Mutations in a nanobody directed at a bacterial zinc-finger-containing protein

The nanobody covers a largely helical surface on a zinc-finger-containing protein from Gammaproteobacteria. This surface takes in a short loop between helices, one face of the C-terminal helix and the tail beyond it. All structures are predictions, and every statement about binding rests on computed assessment of their interfaces rather than on measurement.

Target sequence: MSAFTLRPTCRLAPLADKPLRDSRNRCKKPFERIWRDGLMSRADAYAWLAKQLGLSAAECHFGLFDVDRCERAKRICDQYLEAIYTSSARWG

Starting nanobody sequence: QVQLVESGGGLVQAGGSLRLSCAASGSILSGAPVGWYRQAPGKQREVVATSLTLRKINYADSVKGRFTISRDNDKNTVDLQMNNLKPEDTADYYCRADILITAAIVAEYWGQGTQVTVSS

Structure prediction before any mutation:
């Protein structure tokens, strides 16, 4: 198909969106693991992430994140998960 | 600065109950591994109960079925309910929490301890 297109530029809009969508998906995975693994409740995880990013609750939605904020969020969540699981492994 | 403060220790008859509480300064126990350790005179400090996540809770074999660890995120506390106490439970009890200081740094914090004495 060119599944989209008589107009390749309409596909360019999806192509322009694709790096942002990919960034959002990449940062959502480690974030969701935080509450999926039971480290925090889902609500607490959102409040925590908002605080880490300096955002209000209203601003802390992945659909509002640009690429730079997604990468910050991913780094923060990955580092938290690594730190917590490394710490947990040292308990007696 | 994070501080952990234990309370609830004391003298109790065998078969009795005590509830220990560990209060943290600030709202910092959410997402933190927490637990209780104890140290009897002349012995090594041993783990008693851990809550490594909200769902991953473990107990020393010697206290299973008698002790219960719980969290209260609203009060920012972690508690240890101790039932059917035995003289062997006599020890200093310590709260531990591994607190996230920054997104990347987890620091190990201990309370100063609370004494539990179980008399025959």
């Amino acid at each position: 198909m060119s599944a989209f297109t008589l107009r390749p530029t309409c596909r360019l809009a999806p192509l322009a969106d694709k790096p942002l969508r990919d960034s959002r998906n990449r940062c959502k995975k480690p974030f969701e693991r935080i509450w999926r693994d039971g480290l925090m409740s889902r609500a607490d995880a959102y409040a925590w992430l908002a605080k880490q990013l300096g955002l209000s609750a209203a601003e802390c939605h992945f659909g509002l994140f640009d690429v730079d904020r997604c990468e910050r969020a991913k780094r923060i969540c990955d580092q938290y998960l690594e730190a917590i699981y490394t710490s947990s492994a040292r308990w007696g | 600065q994070v501080q952990l403060v234990e309370s609830g220790g004391g003298l109790v008859q065998a078969g009795g109950s005590l509830r220990l509480s560990c209060a943290a300064s600030g709202s910092i126990l959410s997402g933190a591994p927490v637990g209780w350790y104890r140290q009897a005179p002349g012995k090594q400090r041993e783990v008693v109960a851990t809550s490594l996540t909200l769902r991953k809770i473990n107990y020393a074999d010697s206290v299973k079925g008698r002790f219960t660890i719980s969290r209260d995120n609203d009060k920012n506390t972690v508690d240890l309910q101790m039932n059917n106490l035995k003289p062997e439970d006599t020890a200093d009890y310590y709260c531990r929490a591994d607190i996230l200081i920054t997104a990347a740094i987890v620091a190990e914090y201990w309370g100063q301890g609370t004494q539990v004495t179980v008399s025959s």

Residues are numbered sequentially along each chain, with no antibody numbering scheme. At the start, the binder's CDR2 lies along target residues R36 to M40, and its CDR3 follows the helix from Q79 to S87. Framework and CDR residues together surround target W91 in the tail. Each round mutates the binder and compares the variant with the parent sequence, meaning the best design up to that point.

Round 1 introduces D98→M in CDR3, and the variant is a poorer predicted binder. The aspartate hydrogen-bonds to target S87 and W91 and rests against both. With methionine, the complex has no reliable predicted arrangement. A thioether is a weak substitute for a carboxylate as an acceptor, so the loss of these bonds is a plausible cause.

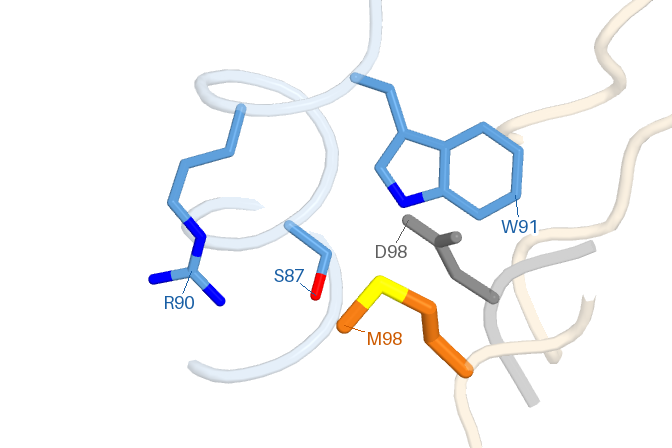
D98→M beside target S87, R90 and W91, with the old side chain gray, the new one orange and target residues blue. Here and below, any dashes link polar atoms that lie close in one sampled model; some don't hold up in repeat predictions, and the text doesn't count them.

Round 2 combines T53→N in CDR2 with R96→F and A104→T in CDR3, giving a much poorer predicted binder. In the parent sequence, these positions touch target L39, W91 and Q79, respectively. The variant cannot be placed on the target with confidence, and because separate parts of the interface change together, no single mutation can be blamed.

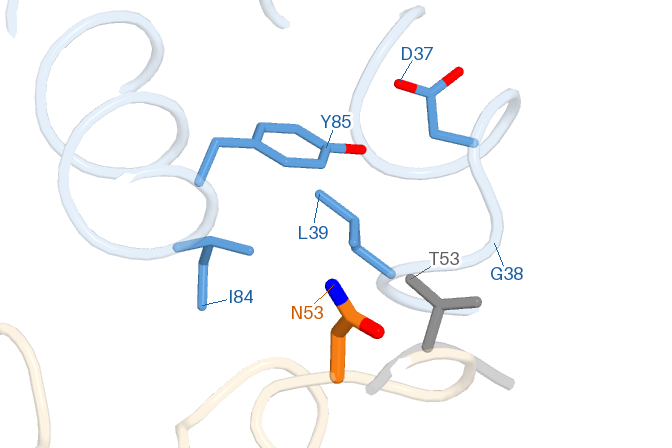
T53→N with target D37, G38, L39, I84 and Y85.

With R96→I and L100→I in round 3, the nanobody is a far poorer predicted binder. Binder R96 lies against target W91 and L100 against target Y80, but the variant's position is too uncertain to assign new contacts. Arginine can lay its flat, charged end over an indole ring, which isoleucine cannot imitate. The altered branching at position 100 may also contribute.

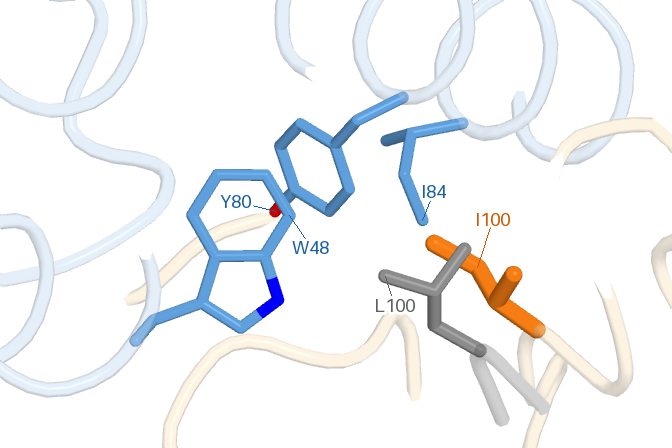
L100→I, overlaid on the parent's pose, near target W48, Y80 and I84.

Round 4 pairs R96→P with V106→L, and the result is a much poorer predicted binder. The parent's contacts are with target W91 and A83, respectively, while the variant has no dependable docking mode. Proline removes both a long side chain and a backbone hydrogen-bond donor, so it could disturb the base of CDR3, although its effect is not separated from the leucine's.

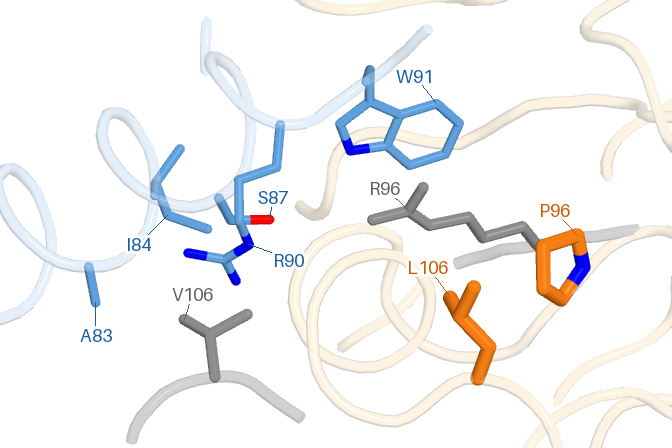
V106→L and R96→P, overlaid on the parent's pose, with target A83, I84, S87, R90 and W91.

In round 5, P33→I in CDR1 and A104→F in CDR3 produce a much better predicted binder. Proline touches target I84 and W91, and isoleucine keeps these contacts while also reaching S87 and S88. Phenylalanine meets target Q79, as alanine does. Elsewhere, binder T53 gains a hydrogen bond to the backbone of target D37 and settles against D37 and G38, while binder L52 leaves W91. The wider contact suggests that isoleucine fills the space at the helix end more fully, but neither mutation is tested alone. Both enter the parent sequence.

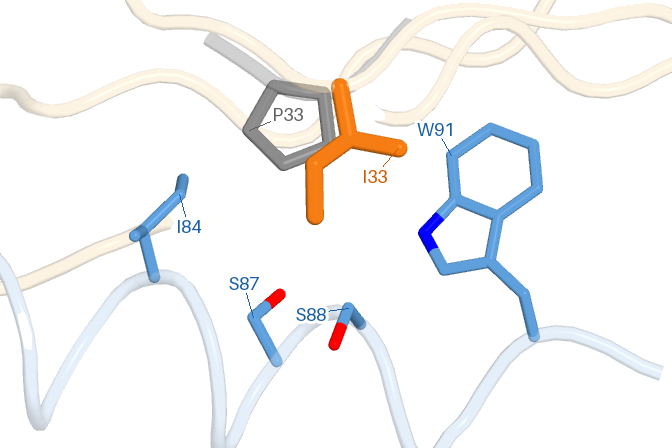
P33→I with target I84, S87, S88 and W91.

Round 6 brings G31→H in CDR1 and F104→V, which yield a far poorer predicted binder. The backbone of binder G31 hydrogen-bonds to target Y80 and to the backbone of L39, whereas histidine only rests on M40. Valine retains the contact with target Q79, but binder V106 loses target I84. The missing bonds suggest that CDR1 needs glycine to approach closely, though the valine may share responsibility.

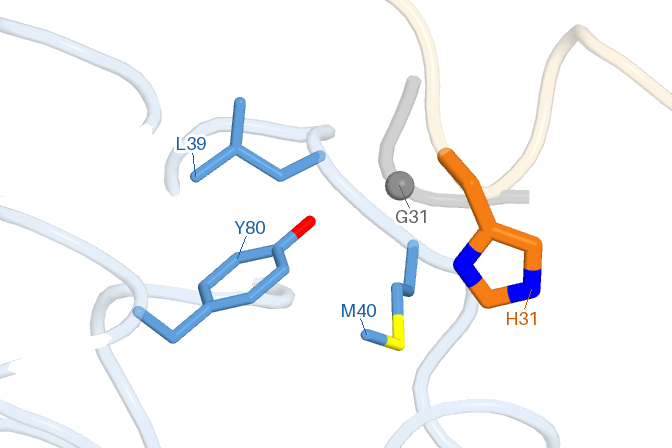
G31→H with target L39, M40 and Y80.

The CDR2 mutation L54→F, in round 7, makes the nanobody a poorer predicted binder. Leucine sits against target G38, and their backbones share a hydrogen bond. Phenylalanine merely grazes G38 and loses the bond, and a new contact between binder L52 and target L39 does not compensate. The rigid ring probably fits less well where the two backbones meet.

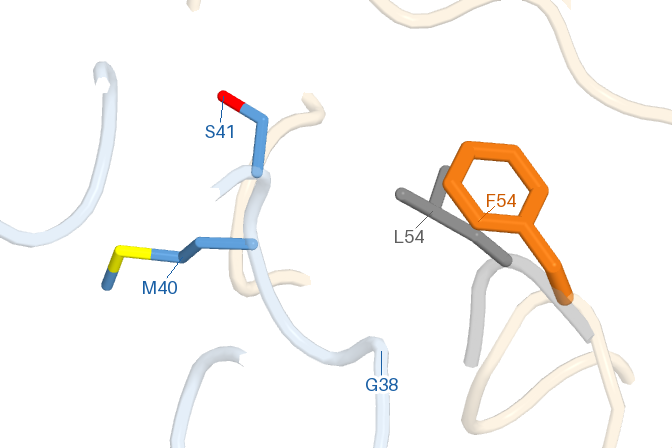
L54→F with target G38, M40 and S41.

Round 8 tests T53→V with R96→M, and this variant is a much poorer predicted binder. Binder T53 bonds to the backbone of target D37 and fits against D37 to L39, while R96 covers target W91. No trustworthy complex emerges for the variant. Valine keeps threonine's shape without its hydroxyl, and methionine keeps much of arginine's length without its charge, so either loss of polarity could matter.

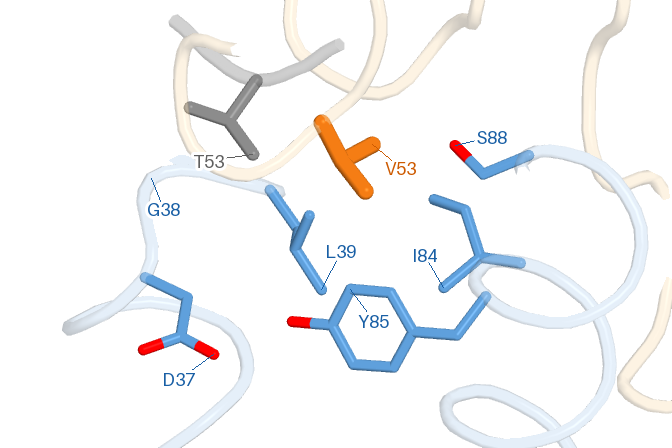
T53→V with target D37, G38, L39, I84, Y85 and S88.

A far poorer predicted binder results from V34→W in CDR1 in round 9. Both side chains make only marginal contact with target W91. However, the hydrogen bonds from binder S30 to target D44 and from binder G31 to target Y80 disappear. The effect therefore appears indirect, with the bulky indole perhaps displacing the rest of CDR1.

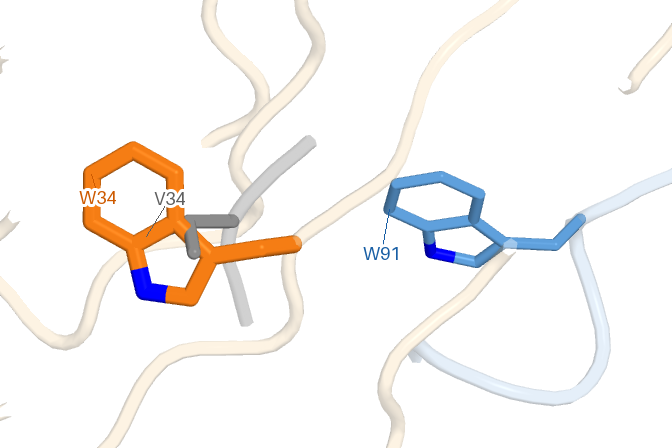
V34→W near target W91.

Round 10 joins V34→N to R55→K in CDR2, and the outcome is a poorer predicted binder. Asparagine, like valine, scarcely reaches target W91, and lysine preserves the arginine's hydrogen bond to the backbone of target R36. These contacts do not explain the decline.

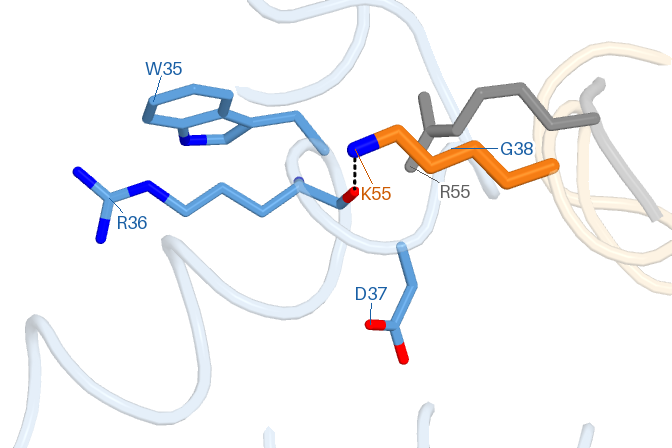
R55→K with target W35, R36, D37 and G38.

In round 11, D98→E leaves the nanobody a much poorer predicted binder. The parent's aspartate hydrogen-bonds to target S87 and W91, but the glutamate variant finds no convincing position on the target. Glutamate keeps the charge and adds only a methylene. Taken with the methionine result, this suggests that the site needs an acceptor held at aspartate's shorter reach.

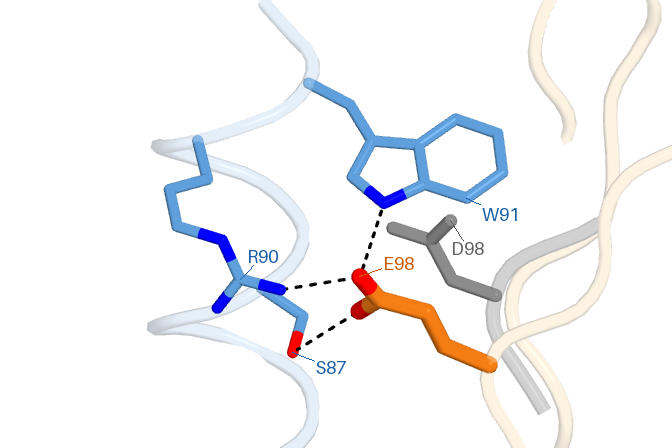
D98→E with target S87, R90 and W91.

Round 12 makes the CDR2 mutation L52→I, which gives a better predicted binder. Leucine contacts target S88, and isoleucine touches both S88 and Y85. Size and hydrophobicity are essentially unchanged, so branching closer to the backbone seems to suit this face of the helix. The parent sequence now includes I52.

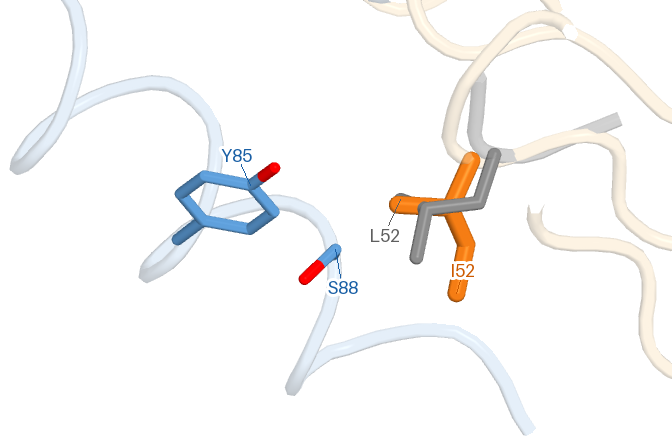
L52→I with target Y85 and S88.

Round 13 combines S30→W and G31→Y in CDR1 with D98→I, and the variant is a far poorer predicted binder. In the parent, these positions hydrogen-bond to target D44, to L39 and Y80, and to S87 and W91, respectively. The variant's placement is unresolved. Large rings may crowd CDR1, and isoleucine's side chain cannot hydrogen-bond, but these effects cannot be separated.

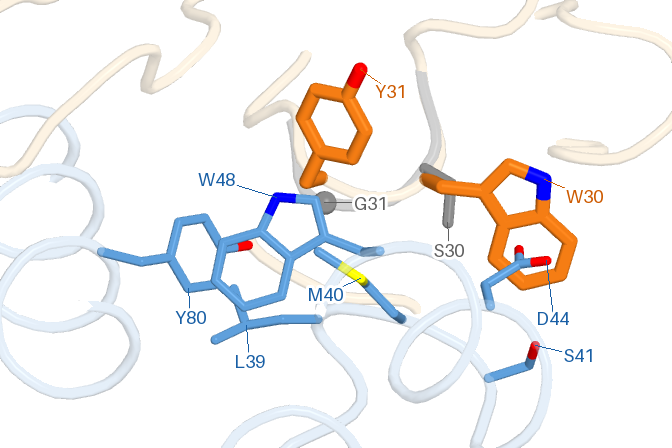
G31→Y and S30→W, overlaid on the parent's pose, with target L39, M40, S41, D44, W48 and Y80.

The mutations of round 14, V34→I and D98→L, make for a much poorer predicted binder. Binder V34 only brushes target W91, whereas D98 bonds to it and to S87. The prediction offers no reliable contacts for the variant. Leucine resembles aspartate in outline but is nonpolar, which makes it the likelier cause, although position 34 is also sensitive to mutation.

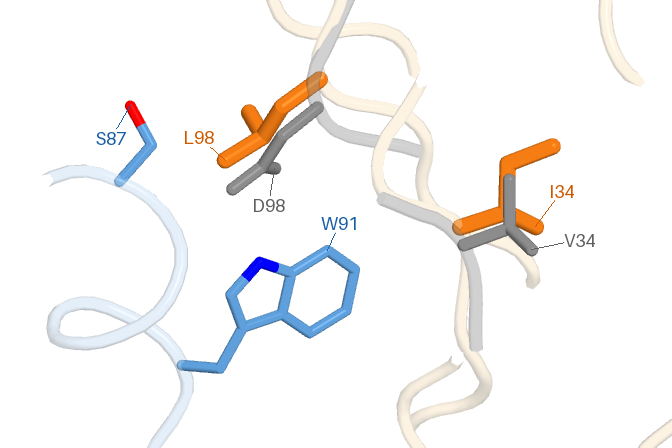
D98→L and V34→I with target S87 and W91.

After F104→M in round 15, the nanobody is an essentially equivalent predicted binder. Methionine lies against target Q79 just as phenylalanine does, so an aromatic ring appears unnecessary here. The parent sequence keeps F104.

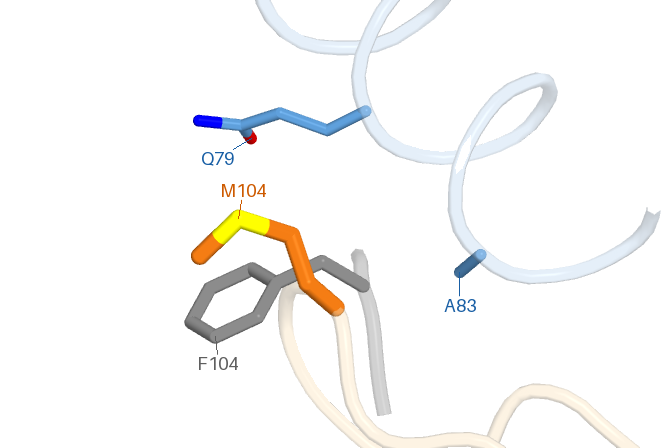
F104→M with target Q79 and A83.

Round 16 introduces I33→L, T53→H and V106→H, resulting in a far poorer predicted binder. Binder I33 fits among target I84, S87, S88 and W91, T53 holds the D37 to L39 loop, and V106 lies on A83, I84 and S87. The variant docks without confidence. Each mutation removes a β-branched side chain from a close contact, so any of them could spoil the fit.

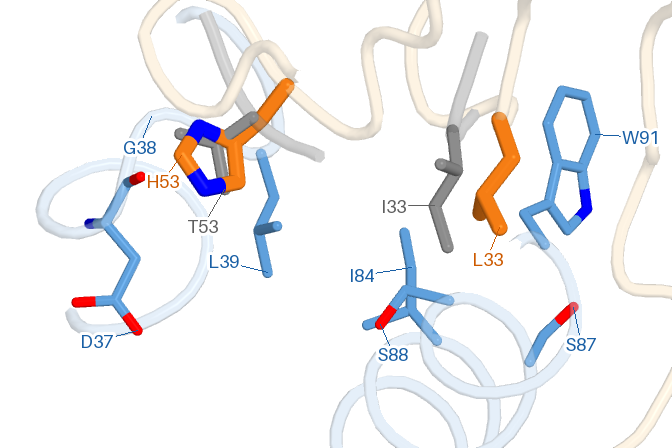
I33→L and T53→H with target D37, G38, L39, I84, S87, S88 and W91.

In round 17, the CDR3 mutations L100→P, F104→G and A107→P deliver a better predicted binder. Leucine touches target W48 and Y80, and proline keeps only Y80. Glycine gives up the phenylalanine's packing on target Q79 and just skims Q79, Y80 and A83. Position 107 has no persistent target contact before or after, but binder A103 newly reaches target I76. Since the mutated residues pack less, the gain may come from loop shape, with prolines restricting the backbone and glycine easing a turn. No mutation is isolated, and all are carried forward.

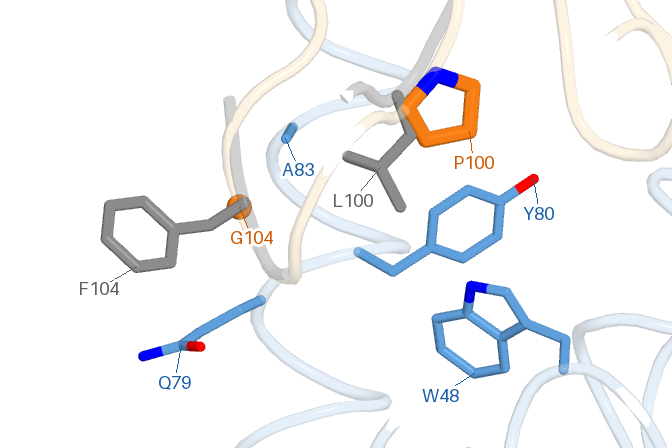
F104→G and L100→P with target W48, Q79, Y80 and A83.

Round 18 pairs G35→L in CDR1 with T53→I, and the variant is a much poorer predicted binder. Binder G35 lies at the edge of target W91, and T53 bonds to the backbone of target D37. The variant has no well-defined bound position. Leucine may crowd the tryptophan, and isoleucine lacks threonine's hydroxyl, so either could be responsible.

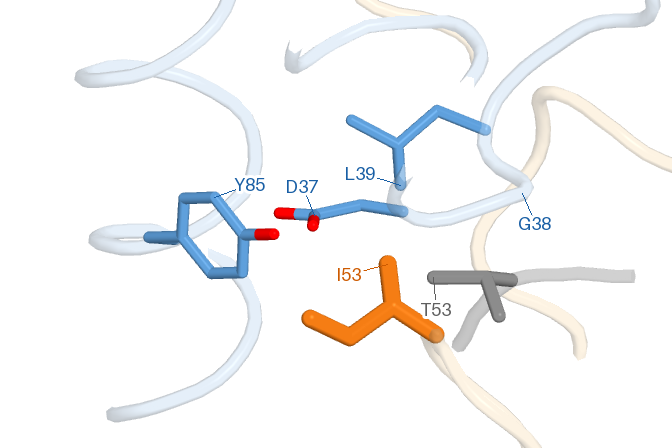
T53→I with target D37, G38, L39 and Y85.

The best design overall is that of round 17, which differs from the start by P33→I, L52→I, L100→P, A104→G and A107→P. It is a much better predicted binder than the starting nanobody, and its interface is modelled with confidence.

Final sequence: QVQLVESGGGLVQAGGSLRLSCAASGSILSGAIVGWYRQAPGKQREVVATSITLRKINYADSVKGRFTISRDNDKNTVDLQMNNLKPEDTADYYCRADIPITAGIVPEYWGQGTQVTVSS

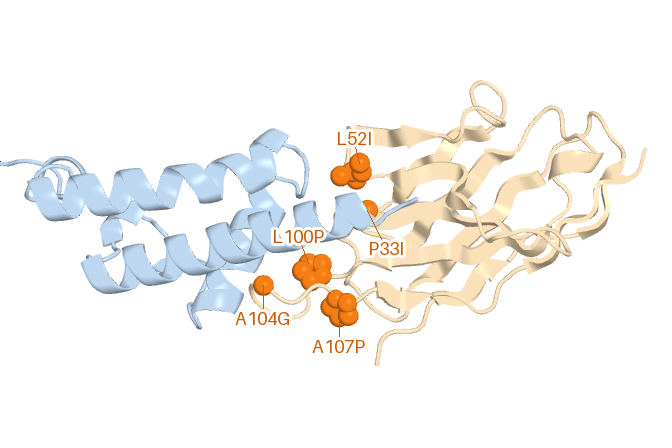
The whole final complex, with the target pale blue, the binder pale orange and side chains that differ from the start shown as orange spheres.

The predictions favor a binder that encloses target W91, here with I33, Y37, T50, R96 and D98, while binder Y37 and V47 meet target G92. The clearest requirement is aspartate at binder position 98, bonded to target S87 and W91. Arginine at 96 also appears worth keeping, although it is only ever replaced alongside other mutations.

Along the target loop and nearby helices, the predictions favor close backbone contact and small polar side chains. Binder S30 bonds to target D44, G31 to L39 and Y80, T53 to D37, L54 to G38 and R55 to R36. The support for leucine at 54 is direct, whereas that for the others comes from combined mutations.

On the C-terminal helix, the favored design places compact nonpolar residues: isoleucine at binder positions 33 and 52, proline at 100, alanine at 103 and valine at 106. Position 104 appears permissive and can do without a large side chain. The predictions argue against lengthening D98 or making it nonpolar, against aromatic bulk at 34 or 54, and, less certainly, against enlarging G31 or G35 or replacing T53.